Substitutions in a minibinder against CheD

The target was the bacterial probable chemoreceptor glutamine deamidase CheD.

Target sequence: MKNLLDTDLPVVNLHPGELFVAQEPTLITTLLGSCVSVCLFCPKQKTGAMCHGVMPVRSDLKIEDSFRFVDTSVRYMVEILTHGDVLCPNAGLVAKIFGGADVLDVRFGPMTDGRSIGSMNITAAREALARYHVPVSVEKVGGVHGCKLFFYTHTGDVLLRRIPRSFD

Starting binder sequence: KIVGILFEYDDDKLVATILLRDPETGEKSTRRAKSRRALRRALREAGFLDEDEDEDEDEDDDDDGGFQ

Modelled complex:
């Protein structure tokens, strides 16, 4: 009765710094604390992609790319789903943003007055999506609890479960 | 048939893992794309690159060994 996740769909579990782009219907799952996931869905093609970003932006201009950066991950997913055609409209992509909880207190850094890493990841996701004119239809972000995400790439639906703090 | 592609960085290298499904048996498997050429081929096969993306522009010359 609780086997909603036991479907015939392929299941892909994303770890931090990973990114999956689905051509066929897929269930993508991940665990989020202060990390952020962006789920992209193309209703016309029934394709989707999801990332799991840990850090907001590549601000130090390091040479290497990494999908640990939220901005890099969003750019890569958009480029793949639009076939790299930056002159084409965004193909009707729709985004949802999840995570960014304040589960770790990193605000003791002298430069992040009042902002958590989770909050900065949320901001990075919004700014990256705006850069490509991808509308955000749902945000379930922030808070103080982690969550588990279940993204159905062929419908764009996302199921969210709160993570318990302790296991007695 | 390609279900999708998983991307990650291992050290500072982009690594792609292609998730496959046999269309007749439904059996699932994976294949790693360890080069830019292999990745571009997988993206094209999955429909994420247009068919006329040129992959062979530096592939080879017509050597002059074709005559008997």
């Amino acid at each position: 009765m609780k086997n909603l996740l036991d479907t015939d769909l392929p299941v892909v579990n994303l770890h931090p710094g990973e990114l999956f782009v689905a051509q066929e219907p897929t269930l993508i799952t991940t665990l989020l604390g202060s990390c952020v996931s962006v789920c992209l869905f193309c209703p016309k093609q029934k394709t989707g992609a999801m990332c799991h970003g840990v850090m907001p932006v590549r601000s130090d201009l390091k040479i290497e790319d990494s999908f640990r950066f939220v901005d890099t991950s969003v750019r890569y997913m958009v480029e793949i789903l639009t076939h790299g055609d930056v002159l084409c409209p965004n193909a009707g992509l729709v985004a949802k943003i999840f995570g960014g909880a304040d589960v770790l207190d990193v605000r003791f850094g002298p430069m992040t007055d009042g902002r958590s890493i989770g909050s900065m990841n949320i901001t990075a996701a919004r700014e990256a999506l705006a850069r490509y004119h991808v509308p955000v239809s749902v945000e379930k972000v922030g808070g103080v609890h982690g969550c588990k995400l279940f993204f159905y790439t062929h419908t764009g639906d996302v199921l969210l479960r709160r993570i318990p703090r302790s296991f007695d | 048939k390609i279900v999708g592609i998983l991307f990650e960085y291992d050290d500072d290298k982009l690594v792609a893992t292609i998730l496959l499904r046999d269309p007749e048996t439904g059996e699932k498997s994976t294949r790693r794309a360890k080069s830019r050429r292999a990745l571009r081929r997988a993206l094209r096969e999955a429909g994420f690159l247009d068919e006329d993306e040129d992959e062979d522009e530096d592939e080879d010359d017509d050597d002059d060994g074709g005559f008997q």

All structures and outcomes here were computed, so they describe how good each interface was predicted to be and rest on no experiment.

The first candidate was D12Y+L39Y. Binder Asp12, in a loop, lay against target Glu64 despite their like charges, and Leu39, in the binder's helix, only grazed target Tyr76. The modelled interaction stayed about the same, so the starting design remained the current lead. Tyr12 rested on Glu64 without the repulsion, and Tyr39 still hardly reached Tyr76. Contacts lost with target Val21 and His83 may have offset any benefit.

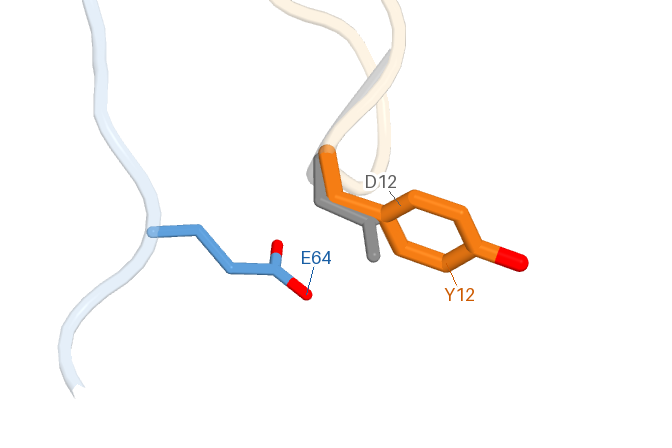
D12Y beside target Glu64, with the old side chain in gray, the new one in orange and the target in blue. Dashes in these pictures mark polar contacts in a single prediction; the text counts only contacts that most of the models share.

Next came I5D+L14M. Ile5, in the binder's first strand, made a backbone hydrogen bond with target Val21, while Leu14, in the second strand, sat against target Phe67 and Tyr76. The calculation strongly disfavored the pair. It gave no reliable placement of the binder, so no new contacts could be read. Aspartate is a poor strand former and may have disrupted the backbone pairing, though Met14 could also have contributed.

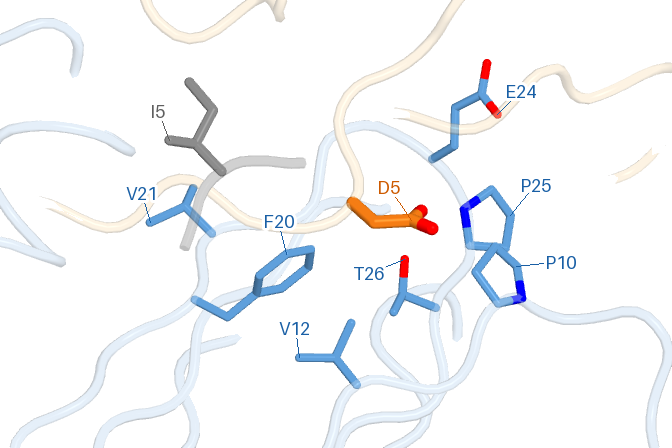
I5D laid onto the earlier design's pose, with target residues including Val12, Phe20 and Val21.

Y9H+L14F changed binder Tyr9, which covered target Asp65, Ser66 and Phe67, along with Leu14 on the neighboring Phe67 and Tyr76 surface. This candidate was less likely to bind, by the model. His9 touched target Ser66 and Arg68, and Phe14 found no lasting contact. Both positions had let go of target Phe67, so reduced cover of that hydrophobic ring was a plausible cause.

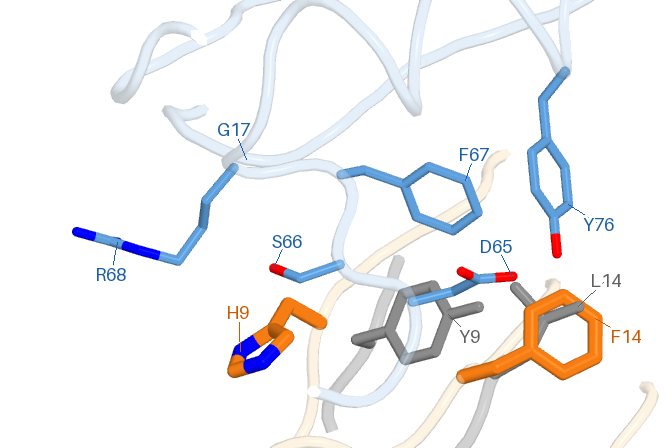
Y9H+L14F near target Asp65, Ser66, Phe67, Arg68 and Tyr76.

In V3I+D12G, the binder residues replaced were Val3, which touched target Pro10 and paired with the backbone of Gln23 and Glu24, and Asp12, the acid beside target Glu64. The modelled interaction got stronger, and this became the current lead, carrying both substitutions forward. Ile3 kept the same contacts, while Gly12 scarcely met Glu64. Relief of charge repulsion, a more flexible loop or a larger strand-friendly side chain could each have helped.

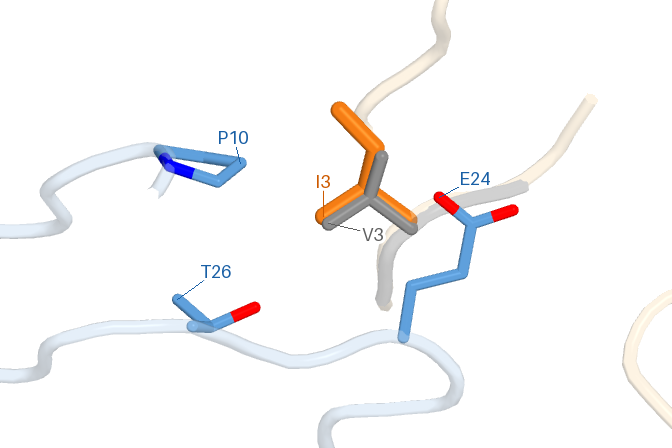
V3I with target Pro10, Glu24 and Thr26.

I3L+F48E altered the new Ile3, beside target Pro10, and binder Phe48, a loop residue nestled among target Val21, Ala22, Gln23, Thr47 and Ile80. It was expected to reduce affinity sharply. Leu3 preserved the backbone pairing, but Glu48 held no stable contact, and a salt bridge from binder Arg21 to target Glu24 disappeared. Putting a charge where an aromatic ring had covered nonpolar surface seemed the likelier problem.

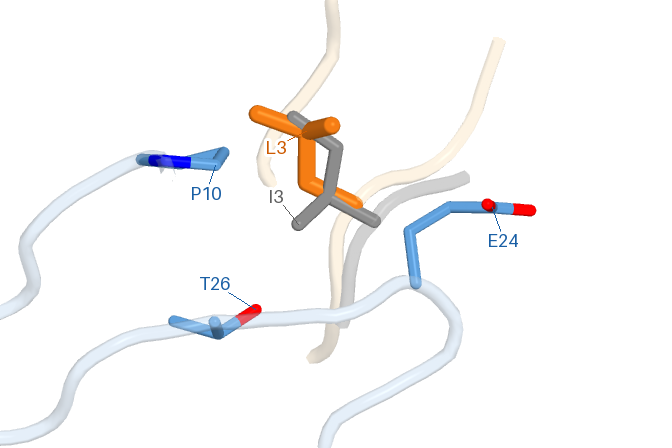
I3L next to target Pro10, Glu24 and Thr26.

L14M+L43F replaced binder Leu14, which contacted target Phe67 and Tyr76, and helix residue Leu43, which just brushed target Ile80. The pair was predicted to be very harmful. Met14 kept both aromatic partners and Phe43 settled against Ile80, so the contacts did not explain the result. Strain within the binder's own fold was one possibility.

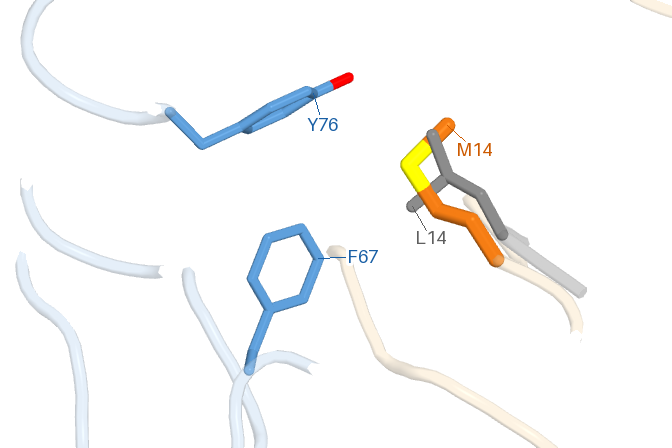
L14M with target Phe67 and Tyr76.

I3Y+F7Y put tyrosines into the binder's first strand. Ile3 lay on target Pro10, and Phe7 paired with the backbone of target Leu19 while its ring sat among Leu19, Val21, Phe67, Tyr76 and Ile80. Binding became far less likely, by the model, and no dependable pose emerged. Burying a hydroxyl in that hydrophobic patch could have been costly, although the bulk of Tyr3 was also suspect.

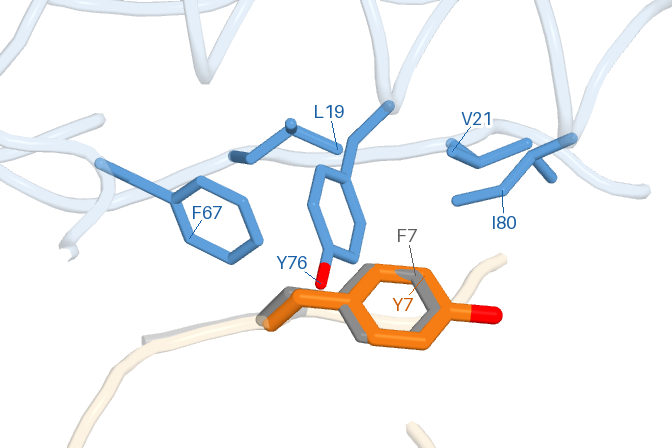
F7Y among target Leu19, Val21, Phe67, Tyr76 and Ile80.

The next candidate, L6I+G47A, involved binder Leu6, lying across target Glu18 and Phe20, and Gly47, whose backbone hydrogen-bonded to target His83. The substitutions were predicted to be harmless but brought no clear gain, and were not kept. Ile6 added target Val12 to its partners and Ala47 retained the hydrogen bond, while binder Phe7 lost target Ile80. Both positions apparently accepted a conservative change.

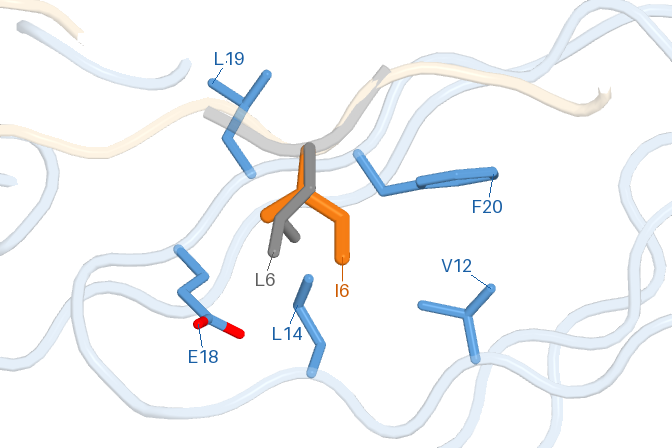
L6I with target Val12, Leu14, Glu18, Leu19 and Phe20.

G12D+A46L restored the original aspartate at binder position 12, where glycine had skimmed target Glu64, and enlarged helix residue Ala46, which had only slight contact with target Gln23. The modelled interaction got much weaker. Neither new residue engaged the target consistently, and binder Phe48 lost target Val21. The returning charge may have cost something, and leucine may have disturbed the nearby loop carrying Phe48.

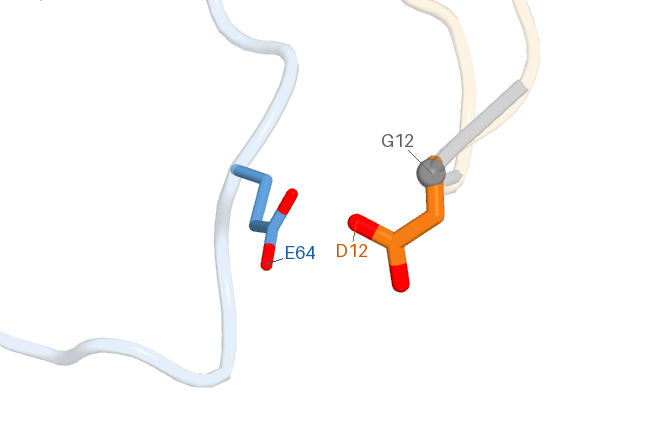
G12D and target Glu64.

I2V+I3L worked on the start of the binder's first strand, where Ile2 lightly touched target Gln23 and Glu24, and Ile3 paired with their backbone and contacted Pro10. The calculation disfavored it. Val2 stayed peripheral and Leu3 added contact with Glu24, but binder Phe7 lost target Ile80. The salt bridge from binder Arg21 to Glu24 vanished, as in the earlier I3L candidate, hinting that leucine interfered with it.

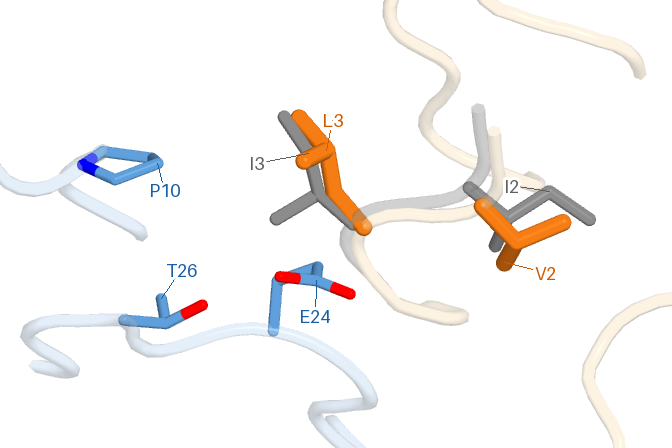
I2V+I3L near target Pro10, Glu24 and Thr26.

G4A+F48N added a methyl group at binder Gly4, loosely adjacent to target Phe20 through Gln23, and removed the Phe48 ring from its site around target Val21 and Ile80. Affinity was expected to fall. The binder shifted, with Ala4 meeting Phe20 and Asn48 only grazing target His83, and its first strand lost packing against target Pro10, Glu18 and Val21. As with glutamate, a polar residue probably could not replace the ring.

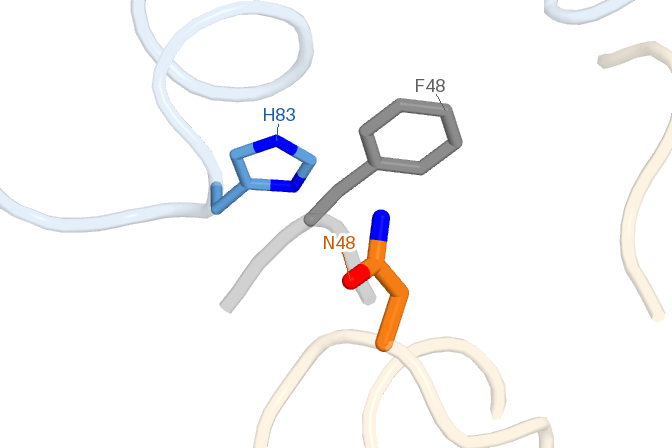
F48N near target His83, with the old binder laid onto the new pose.

F7Y+L19S changed binder Phe7, in the hydrophobic patch around target Leu19, and the binder's own Leu19, a second-strand residue in marginal contact with target Val12 and Phe20. The model rated this candidate much less likely to bind and could not place it with confidence. Both candidates containing Tyr7 had now ended this way, which pointed toward the hydroxyl, though Ser19 might also have loosened the binder's fold.

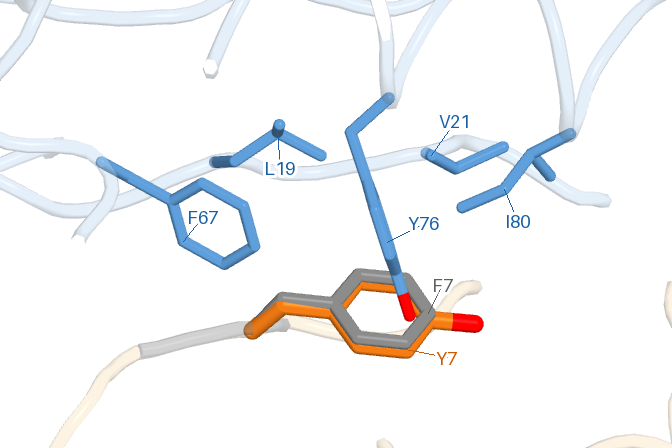
F7Y surrounded by target Leu19, Val21, Phe67, Tyr76 and Ile80.

A46H+E53L replaced binder Ala46, at the fringe of target Gln23, and Glu53, a loop residue with no regular target partner. A large loss of affinity was predicted. Neither His46 nor Leu53 formed a persistent contact, and binder Phe48 came away from target Ile80. This resembled the A46L candidate and suggested that bulk at position 46 unsettled its surroundings.

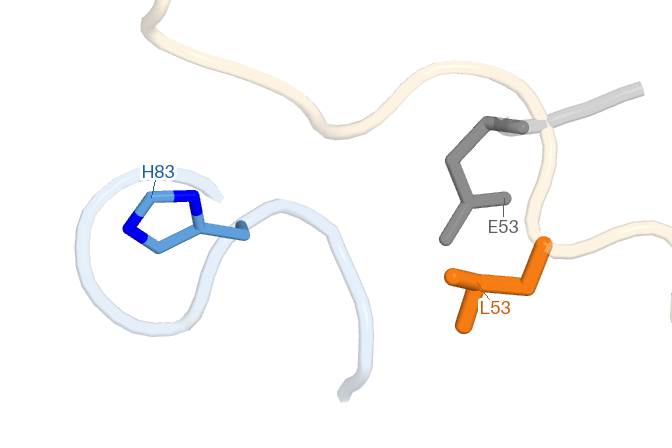
E53L with target His83.

With Y9M+A46V, the binder exchanged the tyrosine on target Asp65, Ser66 and Phe67, and the alanine near target Gln23. The combination was heavily disfavored by the calculation. Met9 kept Ser66 and Phe67 but not Asp65, and Val46 made firmer contact with Gln23. These modest changes hardly explained so large a drop, although it was again a candidate with a bigger residue at position 46.

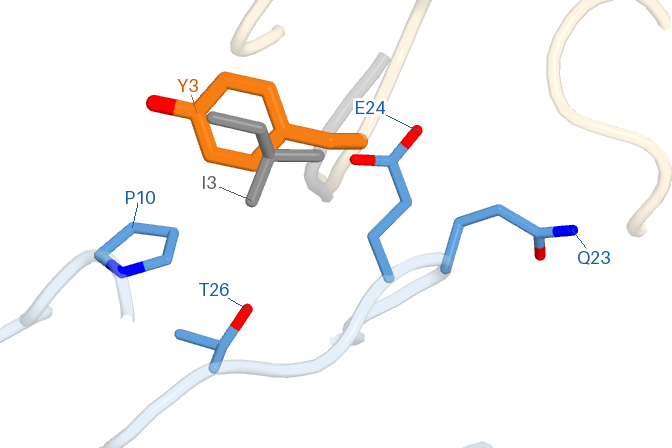
I3Y with target Pro10, Gln23, Glu24 and Thr26.



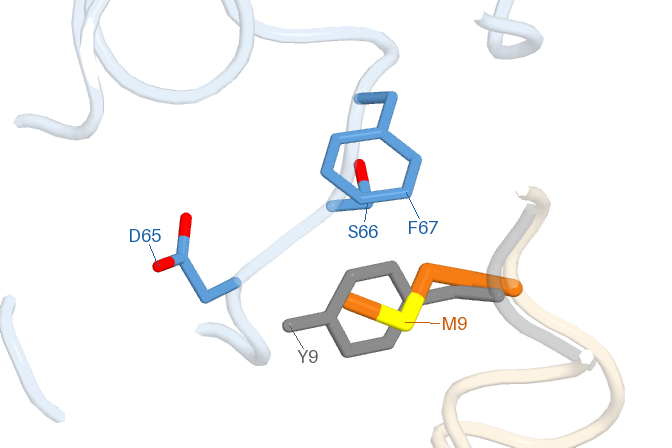
Y9M with target Asp65, Ser66 and Phe67.

Tried just before that candidate, and on the same current lead, was I3Y+Y9S, which replaced binder Ile3 on target Pro10 and Tyr9 on target Asp65, Ser66 and Phe67. The modelled interaction weakened. Tyr3 kept the backbone pairing and touched target Pro10 and Glu24, so tyrosine could fit there. Ser9 hydrogen-bonded to the backbone of Phe67, and binder Phe7 lost target Tyr76. The new bond probably did not repay the lost aromatic packing.

G4S+E8R changed two first-strand residues of the binder: Gly4, which made only glancing contact with target Phe20 through Gln23, and Glu8, which sat close to the like-charged target Glu18. The pair was expected to enhance affinity and became the current lead, joining V3I and D12G. In a shifted pose, Ser4 rested on Phe20, while Arg8 formed a salt bridge with Glu18 and a hydrogen bond to the backbone of target Asn13. Binder Ile5 reached target Ile80 and binder Arg36 reached target Tyr76, though some earlier strand packing was lost. Turning repulsion into attraction was the most natural explanation, but neither substitution was tested alone.

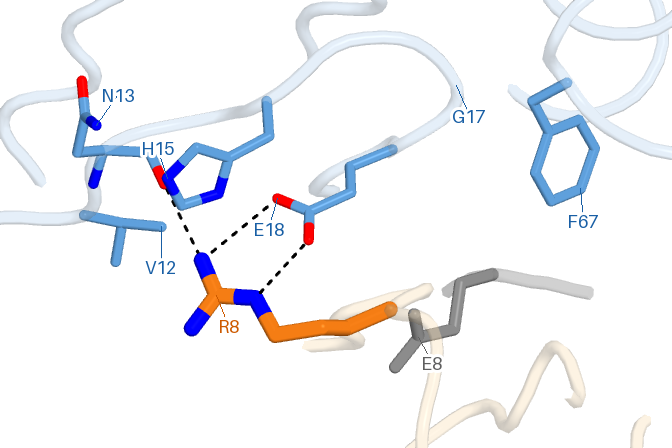
E8R with target residues including Asn13, His15 and Glu18.

F7L+D50P followed. Binder Phe7 now contacted target Leu19, Phe67 and Ile80, and loop residue Asp50 had no settled partner. Predicted binding was essentially unchanged, and the current lead stayed. Leu7 kept the backbone bond and its contacts with Leu19 and Phe67, while Pro50 brushed target His83. The pose moved, and binder Arg8 lost its interactions as Tyr9 picked up target Ser66 and Phe67, perhaps an even trade.

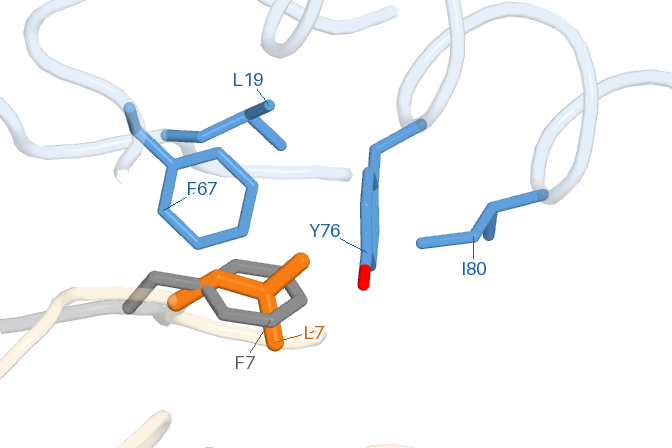
F7L among target Leu19, Phe67, Tyr76 and Ile80.

F7L+R36P combined the same substitution in the hydrophobic patch with one at binder Arg36, a helix residue that lay on target Tyr76 and formed a salt bridge with Glu79, close to the like-charged Arg75. The calculation was indifferent, and the pair was not adopted. Leu7 touched target Leu19, Phe67 and Tyr76, while Pro36 hardly reached the target. Binder Arg8 again lost its salt bridge as Tyr9 gained contacts. Leucine seemed to supply enough hydrophobic surface, and removing Arg36 may have cancelled a repulsion along with an attraction.

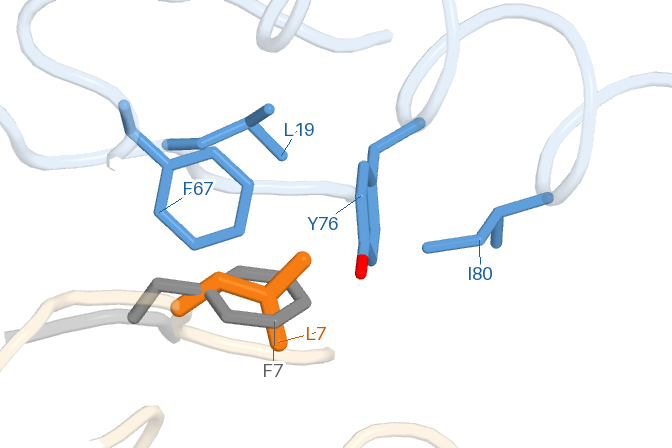
F7L beside target Leu19, Phe67, Tyr76 and Ile80.

I3Y+R36K replaced binder Ile3, which paired with target Gln23 and Glu24 and leaned on the latter, and Arg36, beside target Arg75, Tyr76 and Glu79. It was predicted to be severely harmful, with no trustworthy pose from which to read contacts. Every candidate containing Tyr3 had fared poorly, making it a reasonable suspect, but one had held its pose, so lysine could not be cleared.

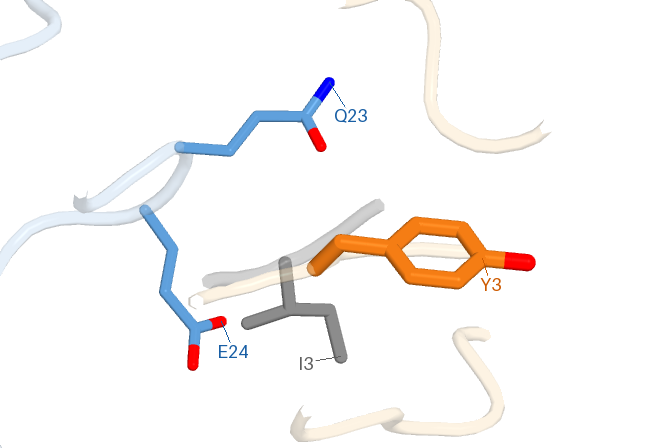
I3Y beside target Gln23 and Glu24.

The best design overall was V3I+G4S+E8R+D12G, which the calculation favored over the start and whose interface was predicted with confidence.

Final binder sequence: KIISILFRYDDGKLVATILLRDPETGEKSTRRAKSRRALRRALREAGFLDEDEDEDEDEDDDDDGGFQ

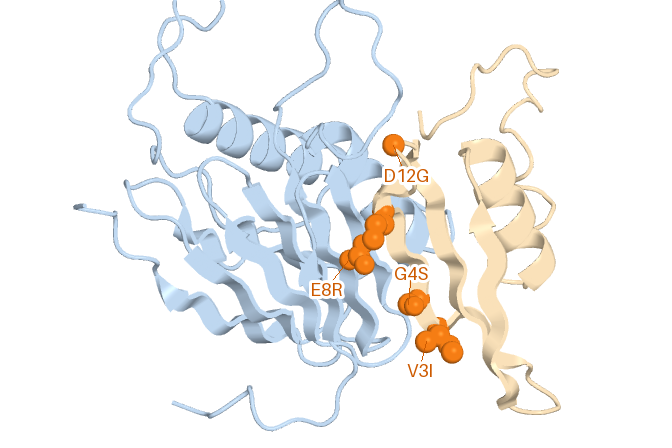
The whole final complex, with the target in pale blue, the binder in pale orange and the side chains that differ from the start as orange spheres.

Taken together, the predictions favored a binder whose first strand paired, through the backbone of positions 3, 5 and 7, with target Gln23 and Glu24, Val21 and Leu19 respectively. Isoleucine suited positions 3 and 5, and either leucine or isoleucine at 6 covered target Phe20. Position 7 did best with a purely hydrophobic side chain, phenylalanine or leucine, against target Leu19 and Phe67. The favored designs also dropped acids that faced target acids, using arginine at 8 opposite Glu18, together with serine at 4, and glycine at 12 near Glu64. Beyond the strand, the model preferred keeping binder Leu14 on target Phe67 and binder Phe48 on target Gln23 and Ile80, along with binder Tyr9 and a small Ala46.

The calculation disfavored candidates with tyrosine at binder position 3 or 7, leucine at 3, aspartate at 5, a polar residue at 48, a larger residue at 46, or the tested replacements for Tyr9 and Leu14. Because substitutions always came in pairs, each of these single-position preferences remained an inference.